Problems on a binder for ribosomal protein uL24

The surface in question is a patch of strands and loops on one side of the target, rich in acidic residues but also holding a histidine, an isoleucine and a cysteine. The target is the large ribosomal subunit protein uL24 from a Chloroflexota bacterium, possibly only one domain of it. The binder is a small protein of 79 residues that covers the patch with two helices. Every structure here is modelled, and whether a mutation helps, hurts or leaves binding alone is likewise a computed judgment, not a laboratory measurement.

Target sequence: MAAKIKKDDTVQILSGRDRGRRGDVRHIINKKGRAIVDGLNIVKRHRRSRSAQEASEIVEMESPIDLSNLSLVCHICDKPTRVGFRFLNDERKVRFCKRCEESID
Starting design: SPEEALRRYNEYRAQVRETKARLQALFPQVLRIRAALKGTSSREERARLNRQIAAIRVEHDRLNRLVYRLKRLARAAMQ

In silico complex, binder last:
């Protein structure tokens, strides 16, 4: 199946605490159908020290998001959209925005 | 240096914004031409309108590829 969301796409998260927020895809985790998106799905993790410090540190990092919870944001009409595919003159398949009907690739 | 890397990143991100704005500016032109195509049955006028759309699509493709290239450059600047 051709990929609807790729690295460097702008996407909008569809549900959860970040609903409606946008970010650029950092990379796709194909095996699990997930993506890391800059600035989205940030979680806090405790980083422990076993030294005499015993201090814990909270770090923030992006956690993977299921592709089903992301929508491509078309950079032409600036709206979340469904993605279609069509062939160019050299038989290359490209994505297009089903909302404004312009090619995204 | 980290300061230089951030400066280059910001420069590329600014170019991404500018390029997206140019793409968005093409959209009203496409809409007008598409509307005109629906309203005409003249073969000659349709051919003229299709040539205008073809020219806009060339620029659209160029700008589209530029957006992605600039995003890649921005990421590379931060490495």
């Amino acid at each position: 199946m051709a990929a609807k969301i790729k690295k460097d796409d702008t996407v909008q998260i569809l549900s959860g605490r970040d609903r409606g927020r946008r970010g650029d895809v950092r990379h796709i985790i194909n095996k699990k159908g997930r993506a890391i998106v800059d600035g989205l799905n940030i979680v806090k993790r405790h980083r422990r020290s076993r030294s005499a410090q015993e201090a814990s540190e909270i770090v923030e990092m992006e956690s993977p998001i299921d592709l089903s919870n992301l929508s491509l944001v078309c950079h032409i009409c600036d709206k979340p959209t469904r993605v279609g595919f069509r062939f160019l003159n050299d038989e290359r398949k490209v994505r297009f925005c089903k909302r404004c009907e312009e090619s995204i690739d | 240096s980290p300061e230089e890397a951030l400066r280059r990143y910001n420069e590329y991100r600014a170019q991404v914004r500018e390029t997206k704005a140019r793409l968005q500016a093409l959209f009203p032109q496409v809409l007008r031409i598409r509307a005109a195509l629906k309203g005409t049955s003249s073969r000659e006028e349709r051919a003229r309108l299709n040539r205008q759309i073809a020219a806009i699509r060339v620029e659209h493709d160029r700008l589209n590829r530029l957006v992605y290239r600039l995003k890649r450059l921005a990421r590379a600047a931060m490495q």

In the starting model, the binder's helix 1 sets Phe27 against the target's Ile76 and Cys100, while Arg34 pairs with the target's Glu101 and Glu102. On helix 2, Asn64 hydrogen-bonds around the target's His75 and the loop from Ser103 to Asp105. Farther along, Lys71 and Arg75 meet the target's Asp8, Asp24 and Asp38. Each candidate below is compared with the best design so far, which at first is the starting design.

1. Q: A candidate carries F27Y, N64L and R75Q. In the binder, Phe27 packs on the target's Ile76 and Cys100; Asn64 hydrogen-bonds to His75 and to the backbone of Ser103, Ile104 and Asp105; Arg75 forms salt bridges with Asp8 and Asp38. Should it be predicted to bind worse than the best design so far?
A: Yes, worse, so the starting design stays. The model gives no trustworthy placement, so new contacts cannot be read. Leu64 cannot hydrogen-bond through its side chain and Gln75 has no charge, which may both hurt, but the three mutations cannot be separated.

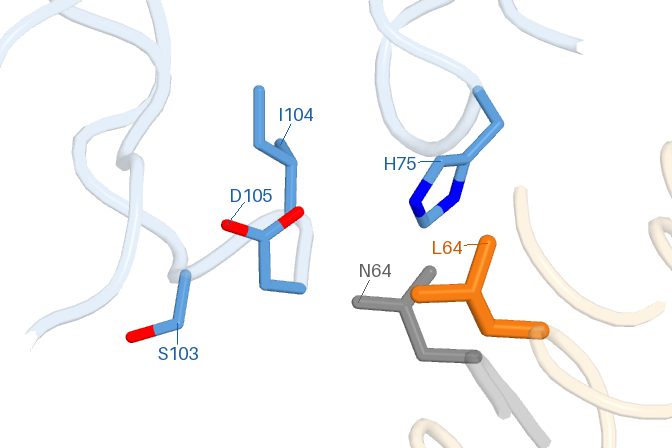
Close-up of N64L, with the old side chain in gray, the new one in orange and the target's His75, Ser103, Ile104 and Asp105 in blue. Only one of the repeated predictions is pictured each time, with dashes for its possible hydrogen bonds; the text counts only contacts that most of the models share.

2. Q: How is predicted binding affected by R72K together with R75E? The binder's Arg72 only grazes the target's Asp8. Arg75 bridges Asp8 and Asp38, hydrogen-bonds to the backbone of Val25 and lies against Arg26, a like charge.
A: Negatively, and the starting design is kept. The complex is not modelled reliably enough to list contacts. A likely reason is that Glu75 brings a negative charge to the target's aspartates, though R72K is also present.

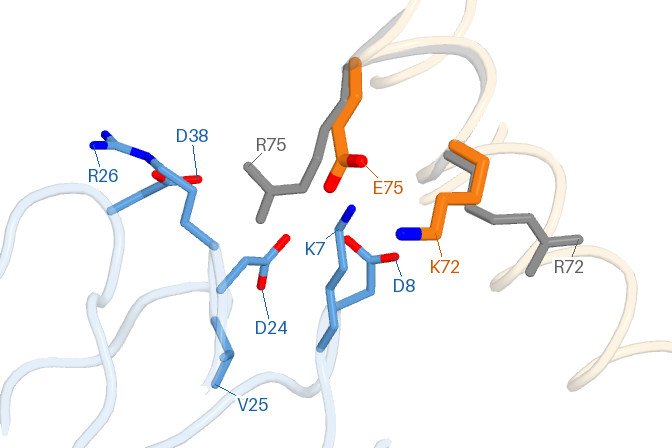
Close-up of R75E and R72K, laid onto the earlier design's pose, with the target's Lys7, Asp8, Asp24, Val25, Arg26 and Asp38.

3. Q: The binder's Arg57, on helix 2, sits near the target's Arg86, where two positive charges should repel. After R57V, is the binder expected to attach to the target better than before?
A: No, it is predicted to attach less well, and the best design so far is unchanged. No dependable pose shows what Val57 does. Removing the like charge evidently isn't enough; perhaps the loss of a polar, charged side chain matters more, but the contacts do not settle it.

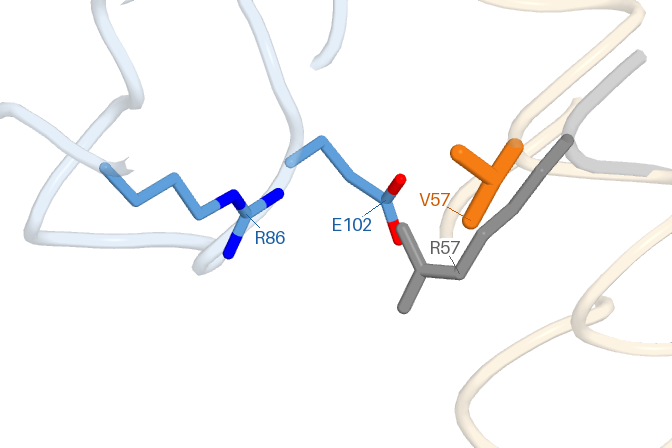
Close-up of R57V, laid onto the earlier design's pose, with the target's Arg86 and Glu102.

4. Q: Claim: the R75Q candidate and the best design so far are predicted to bind the target about equally. True or false? Here the binder's Arg75, with its salt bridges to the target's Asp8 and Asp38, is the only residue altered.
A: False; the candidate is predicted to bind worse and is set aside. Its contacts remain unresolved. Gln75 is still polar but uncharged, so it cannot form those salt bridges, which probably accounts for the loss.

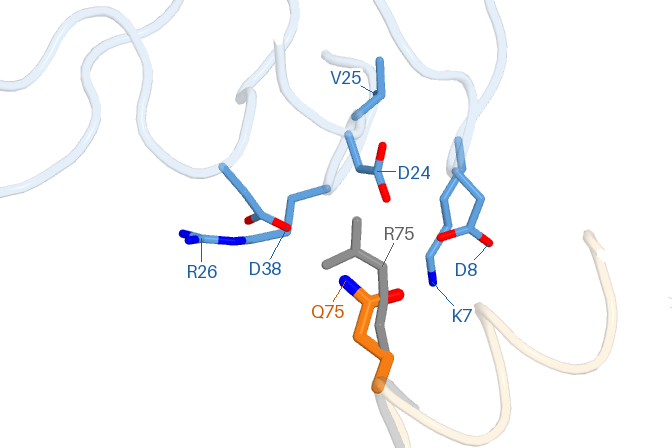
Close-up of R75Q, laid onto the earlier design's pose, with the target's Lys7, Asp8, Asp24, Val25, Arg26 and Asp38.

5. Q: The binder's Gln24, on helix 1, hydrogen-bonds to the backbone of the target's His75 and packs on Ile76. What affinity change is expected for Q24R?
A: A decrease, so Gln24 remains. The model does not settle on a pose for this candidate. Arginine is larger and charged, and may fit poorly where a neutral side chain meets backbone and an isoleucine.

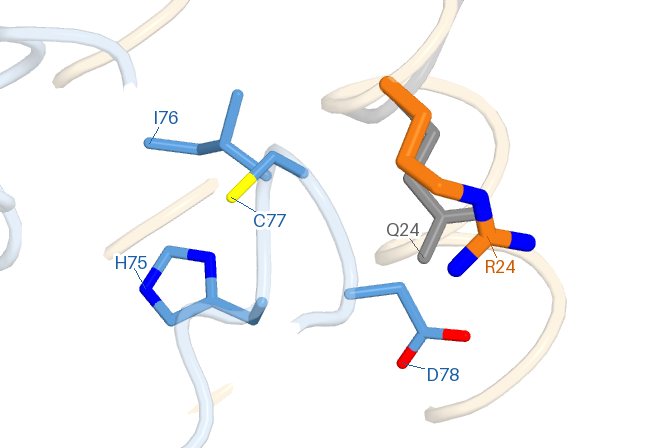
Close-up of Q24R, with the target's His75, Ile76, Cys77 and Asp78.

6. Q: Now the binder's Arg75, held by the target's Asp8 and Asp38 and lying against Arg26, becomes leucine. Is the R75L candidate predicted to be a stronger binder?
A: No, a weaker one, and the starting design still leads. There is again no firm pose to inspect. Leucine can offer neither charge nor hydrogen bonds to the target's aspartates, a plausible cause.

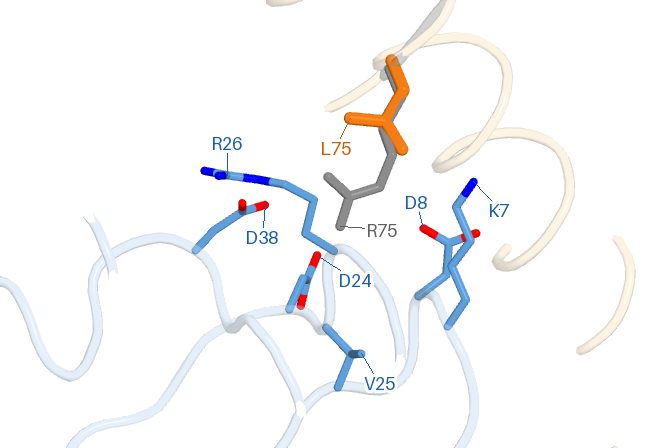
Close-up of R75L, laid onto the earlier design's pose, with the target's Lys7, Asp8, Asp24, Val25, Arg26 and Asp38.

7. Q: R75K keeps the positive charge at the binder position that bridges the target's Asp8 and Asp38 and hydrogen-bonds to the backbone of Val25. Should this candidate be predicted to bind worse than the best design so far?
A: Yes, worse, and Arg75 is retained. The new contacts can't be read with confidence. Since lysine has the charge but fewer hydrogen-bonding groups, charge alone seems insufficient here.

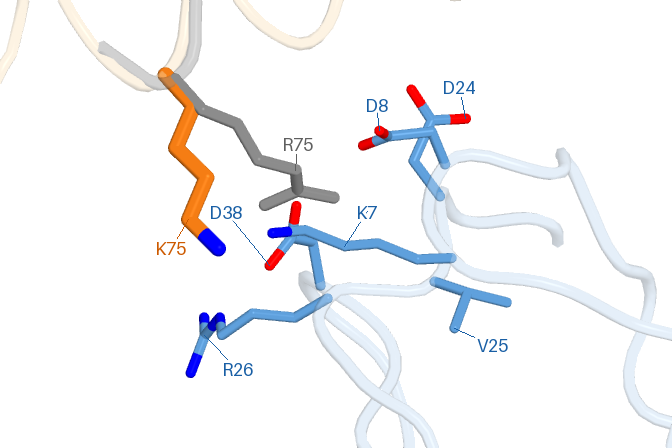
Close-up of R75K, laid onto the earlier design's pose, with the target's Lys7, Asp8, Asp24, Val25, Arg26 and Asp38.

8. Q: How is predicted binding affected by F27H together with D61E? The binder's Phe27 packs on the target's Ile76 and Cys100, and Asp61 makes only marginal contact with Asp105.
A: Positively, and by a large margin; this candidate becomes the best design so far. His27 still packs on Ile76 and Cys100, and adds packing and a hydrogen bond to the target's Glu102, while Arg34 loses its salt bridge with that residue. Glu61 now packs on Leu88. A ring that is also polar plausibly suits this mixed spot, but the two mutations arrive together and their shares are unknown.

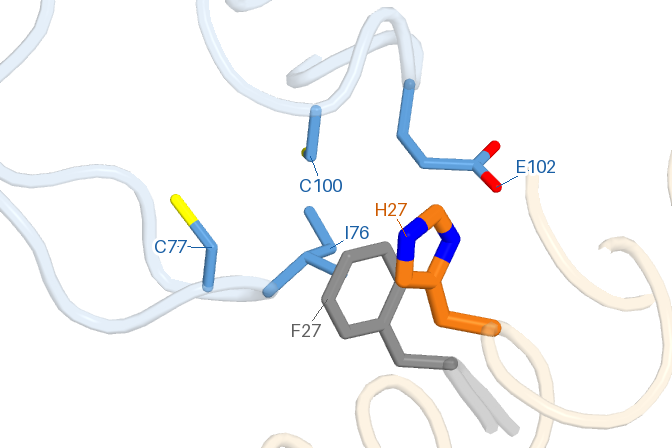
Close-up of F27H, with the target's Ile76, Cys77, Cys100 and Glu102.

9. Q: In the new best design, the binder's His60 packs on the target's Ile76 and Glu102 and hydrogen-bonds to the backbone of Ser103. After H60M, is the binder expected to attach to the target better than before?
A: Yes, better, and Met60 is carried forward. It packs on the same two residues without the hydrogen bond. Elsewhere, the binder's Arg34 gains a salt bridge with Glu101 and Arg57 gains one with Glu102. A nonpolar side chain probably suits Ile76, and the added salt bridges may contribute.

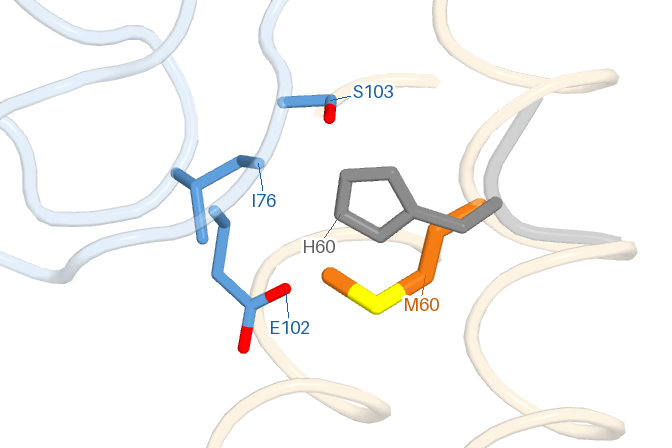
Close-up of H60M, with the target's Ile76, Glu102 and Ser103.

10. Q: Claim: the V30I candidate and the best design so far are predicted to bind the target about equally. True or false? The binder's Val30, on helix 1, has only slight contact with the target's Glu102.
A: True, about equally; the best design so far stays as it is. Ile30 has the same slight contact. One nonpolar side chain replaces another at the margin, so little change is unsurprising.

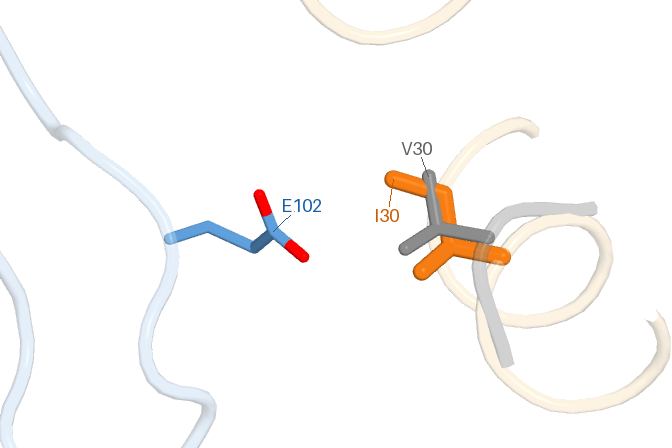
Close-up of V30I, with the target's Glu102.

11. Q: What affinity change is expected for N64K with R72Q? The binder's Asn64 hydrogen-bonds to the target's His75 and to the backbone of Ser103 and Asp105, and packs on Ile104 and Asp105. Arg72 touches Asp8 only lightly.
A: A decrease, so neither mutation is kept. Lys64 holds the backbone hydrogen bonds but loses the one to His75, and Gln72 touches Asp8 as lightly as before. The binder's Arg34 also loses its salt bridge with Glu101. The longer, charged Lys64 may disturb its surroundings, though R72Q cannot be ruled out.

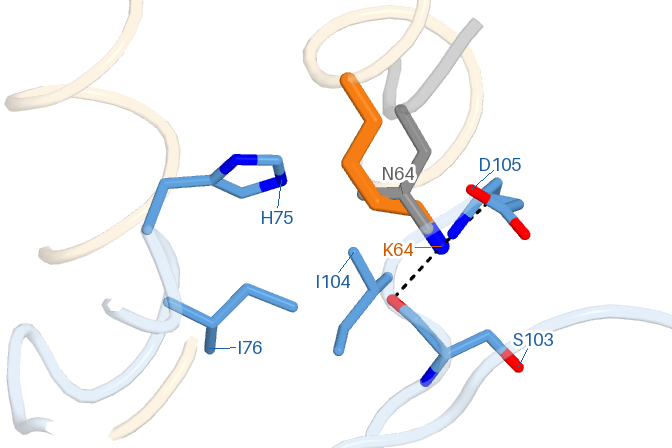
Close-up of N64K, with the target's His75, Ile76, Ser103, Ile104 and Asp105.

12. Q: A candidate combines K20I, P28R and R32A. The binder's Lys20 packs on the target's His75, while Pro28 and Arg32 have no lasting contact with the target. Is it predicted to be a stronger binder?
A: Yes, stronger, and all three mutations are carried forward. Ile20 still packs on His75, and Arg28 and Ala32 remain without steady contact. A nonpolar residue may suit that packing better, but the contacts barely change and do not explain the gain or divide it.

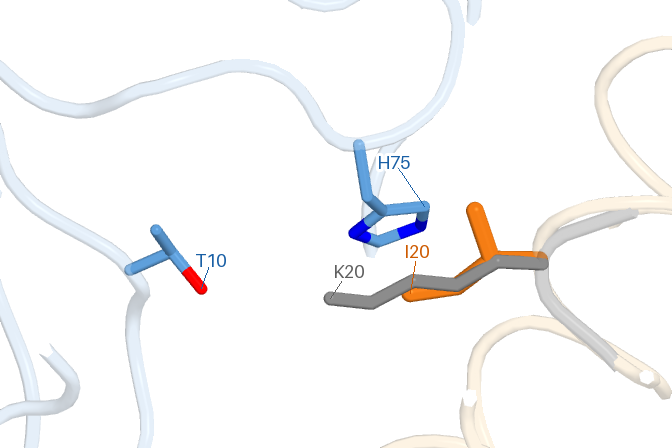
Close-up of K20I, with the target's Thr10 and His75.

13. Q: I20R, Q24R and N64I come together. In the binder, Ile20 packs on the target's His75; Gln24 hydrogen-bonds to the backbone of His75 and packs on Ile76; Asn64 hydrogen-bonds to His75 and to the backbone of Ser103 and Asp105. Should this candidate be predicted to bind worse than the best design so far?
A: Yes, worse, and it is dropped. Arg20 hydrogen-bonds to Thr10 instead, Arg24 only packs on Ile76, and Ile64 packs on the loop without hydrogen bonds. Lost polar contacts at positions 24 and 64 are a reasonable suspicion, with no way to apportion blame.

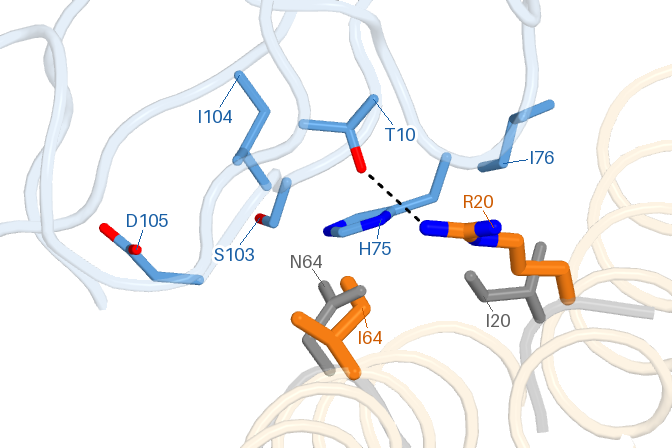
Close-up of N64I and I20R, with the target's Thr10, His75, Ile76, Ser103, Ile104 and Asp105.

14. Q: How is predicted binding affected by H27N, K71V and R75H? The binder's His27 packs on the target's Ile76, Cys100 and Glu102 and hydrogen-bonds to Glu102. Lys71 forms a salt bridge with Asp24 and hydrogen-bonds to Thr10 and the backbone of Asp8. Arg75 bridges Asp8 and Asp38.
A: Negatively, and severely; the best design so far is unchanged. Asn27 packs only on Ile76, Val71 only on Asp8, and His75 of the binder hydrogen-bonds to Asp8 and Asp24 but makes no salt bridge. Losing positive charge beside several aspartates is a likely joint cause.

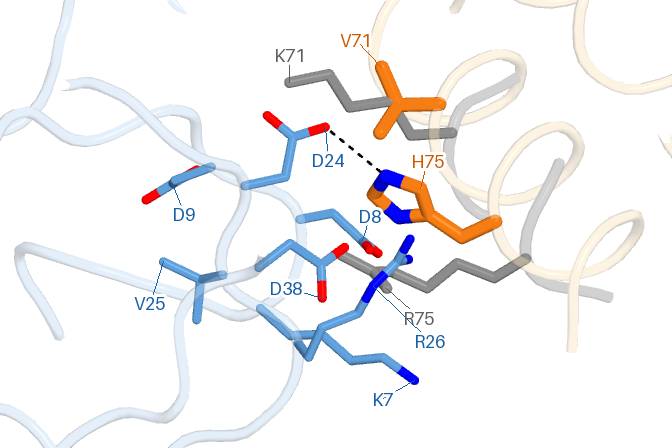
Close-up of R75H and K71V, with the target's Lys7, Asp8, Asp9, Asp24, Val25, Arg26 and Asp38.

15. Q: Next come M60Y, E61Q and K71R. The binder's Met60 packs on the target's Ile76 and Glu102, Glu61 packs on Leu88, and Lys71 bridges Asp24 while hydrogen-bonding to Thr10 and the backbone of Asp8. Is the binder expected to attach to the target better than before?
A: No, far less well, and nothing is carried forward. Tyr60 and Gln61 keep the packing of their predecessors. Arg71 keeps its hydrogen bonds but not the salt bridge with Asp24, and His27 no longer packs on Cys100. The bulkier Tyr60 may also crowd the site, but the contacts only partly explain so large a drop.

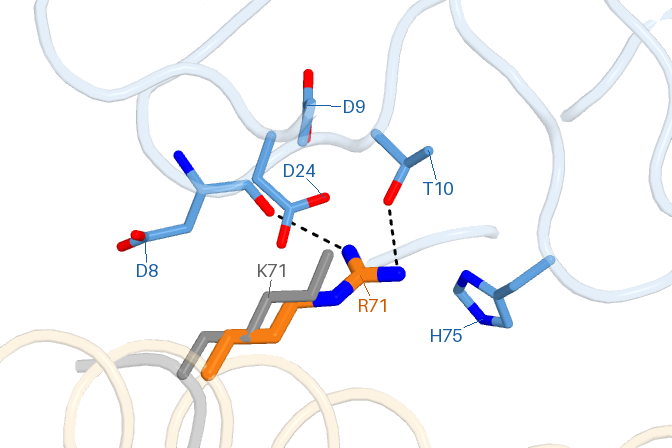
Close-up of K71R, with the target's Asp8, Asp9, Thr10, Asp24 and His75.

16. Q: Claim: a candidate with R13H, R57Q and E61N is predicted to bind the target about as well as the best design so far. True or false? The binder's Arg13 bridges the target's Asp24, Arg57 bridges Glu102, and Glu61 packs on Leu88.
A: True, about equally, so the best design so far stands. His13 hardly reaches Asp24, Gln57 hydrogen-bonds to Glu102, and Asn61 still packs on Leu88. Asn64 loses its hydrogen bond to the backbone of Asp105. Retained polar contact at position 57 may soften the lost charge, though offsetting effects are possible.

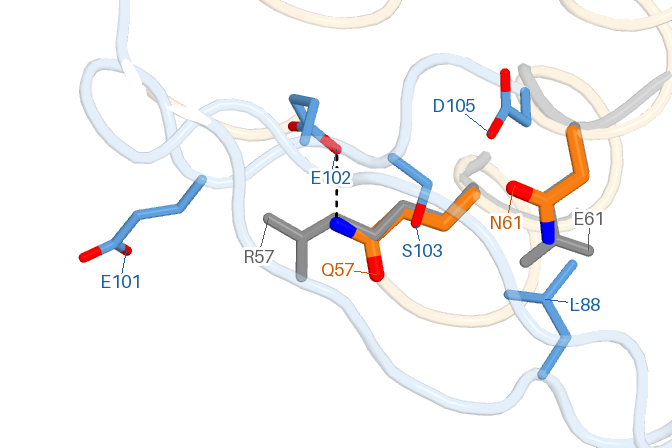
Close-up of E61N and R57Q, with the target's Leu88, Glu101, Glu102, Ser103 and Asp105.

The overall best is therefore the candidate from problem 12, carrying F27H, D61E, H60M, K20I, P28R and R32A. It is predicted to bind far better than the starting design.

Final design: SPEEALRRYNEYRAQVRETIARLQALHRQVLAIRAALKGTSSREERARLNRQIAAIRVEMERLNRLVYRLKRLARAAMQ

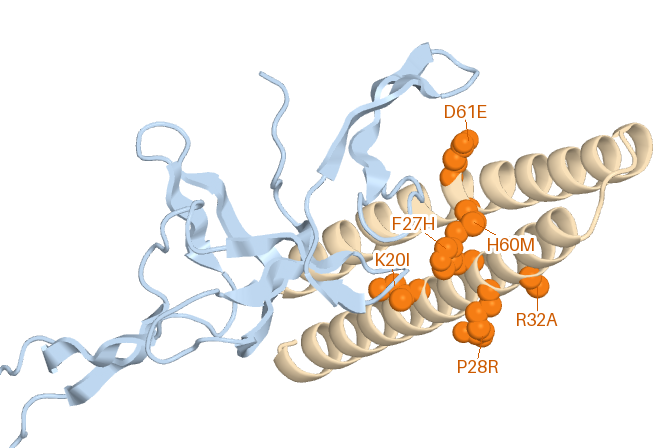
The whole final complex, with the target in pale blue, the binder in pale orange and the side chains that differ from the start as orange spheres.

What does this target want from a binder? The predictions favor, most clearly, an arginine at position 75 facing Asp8 and Asp38: glutamine, leucine and lysine each do worse there alone, and glutamate and histidine fail in company. Lysine at 71 looks valuable beside Asp24, although valine and arginine were tried only within larger losing sets. Near His75 and the loop after it, a neutral polar residue is favored at 24, where arginine alone does worse, and probably at 64, where leucine, lysine and isoleucine all appear in losing groups.

Around Ile76 and Glu102, the predictions favor methionine over histidine at 60, and histidine at 27, though that one arrives with D61E. Position 57 seems to need a polar side chain: valine alone does worse, while glutamine is tolerated in a group. Isoleucine at 20 belongs to a winning set, but its own share is unproven. What to avoid is negative or missing charge opposite the aspartates, and nonpolar side chains where hydrogen bonds hold the loop.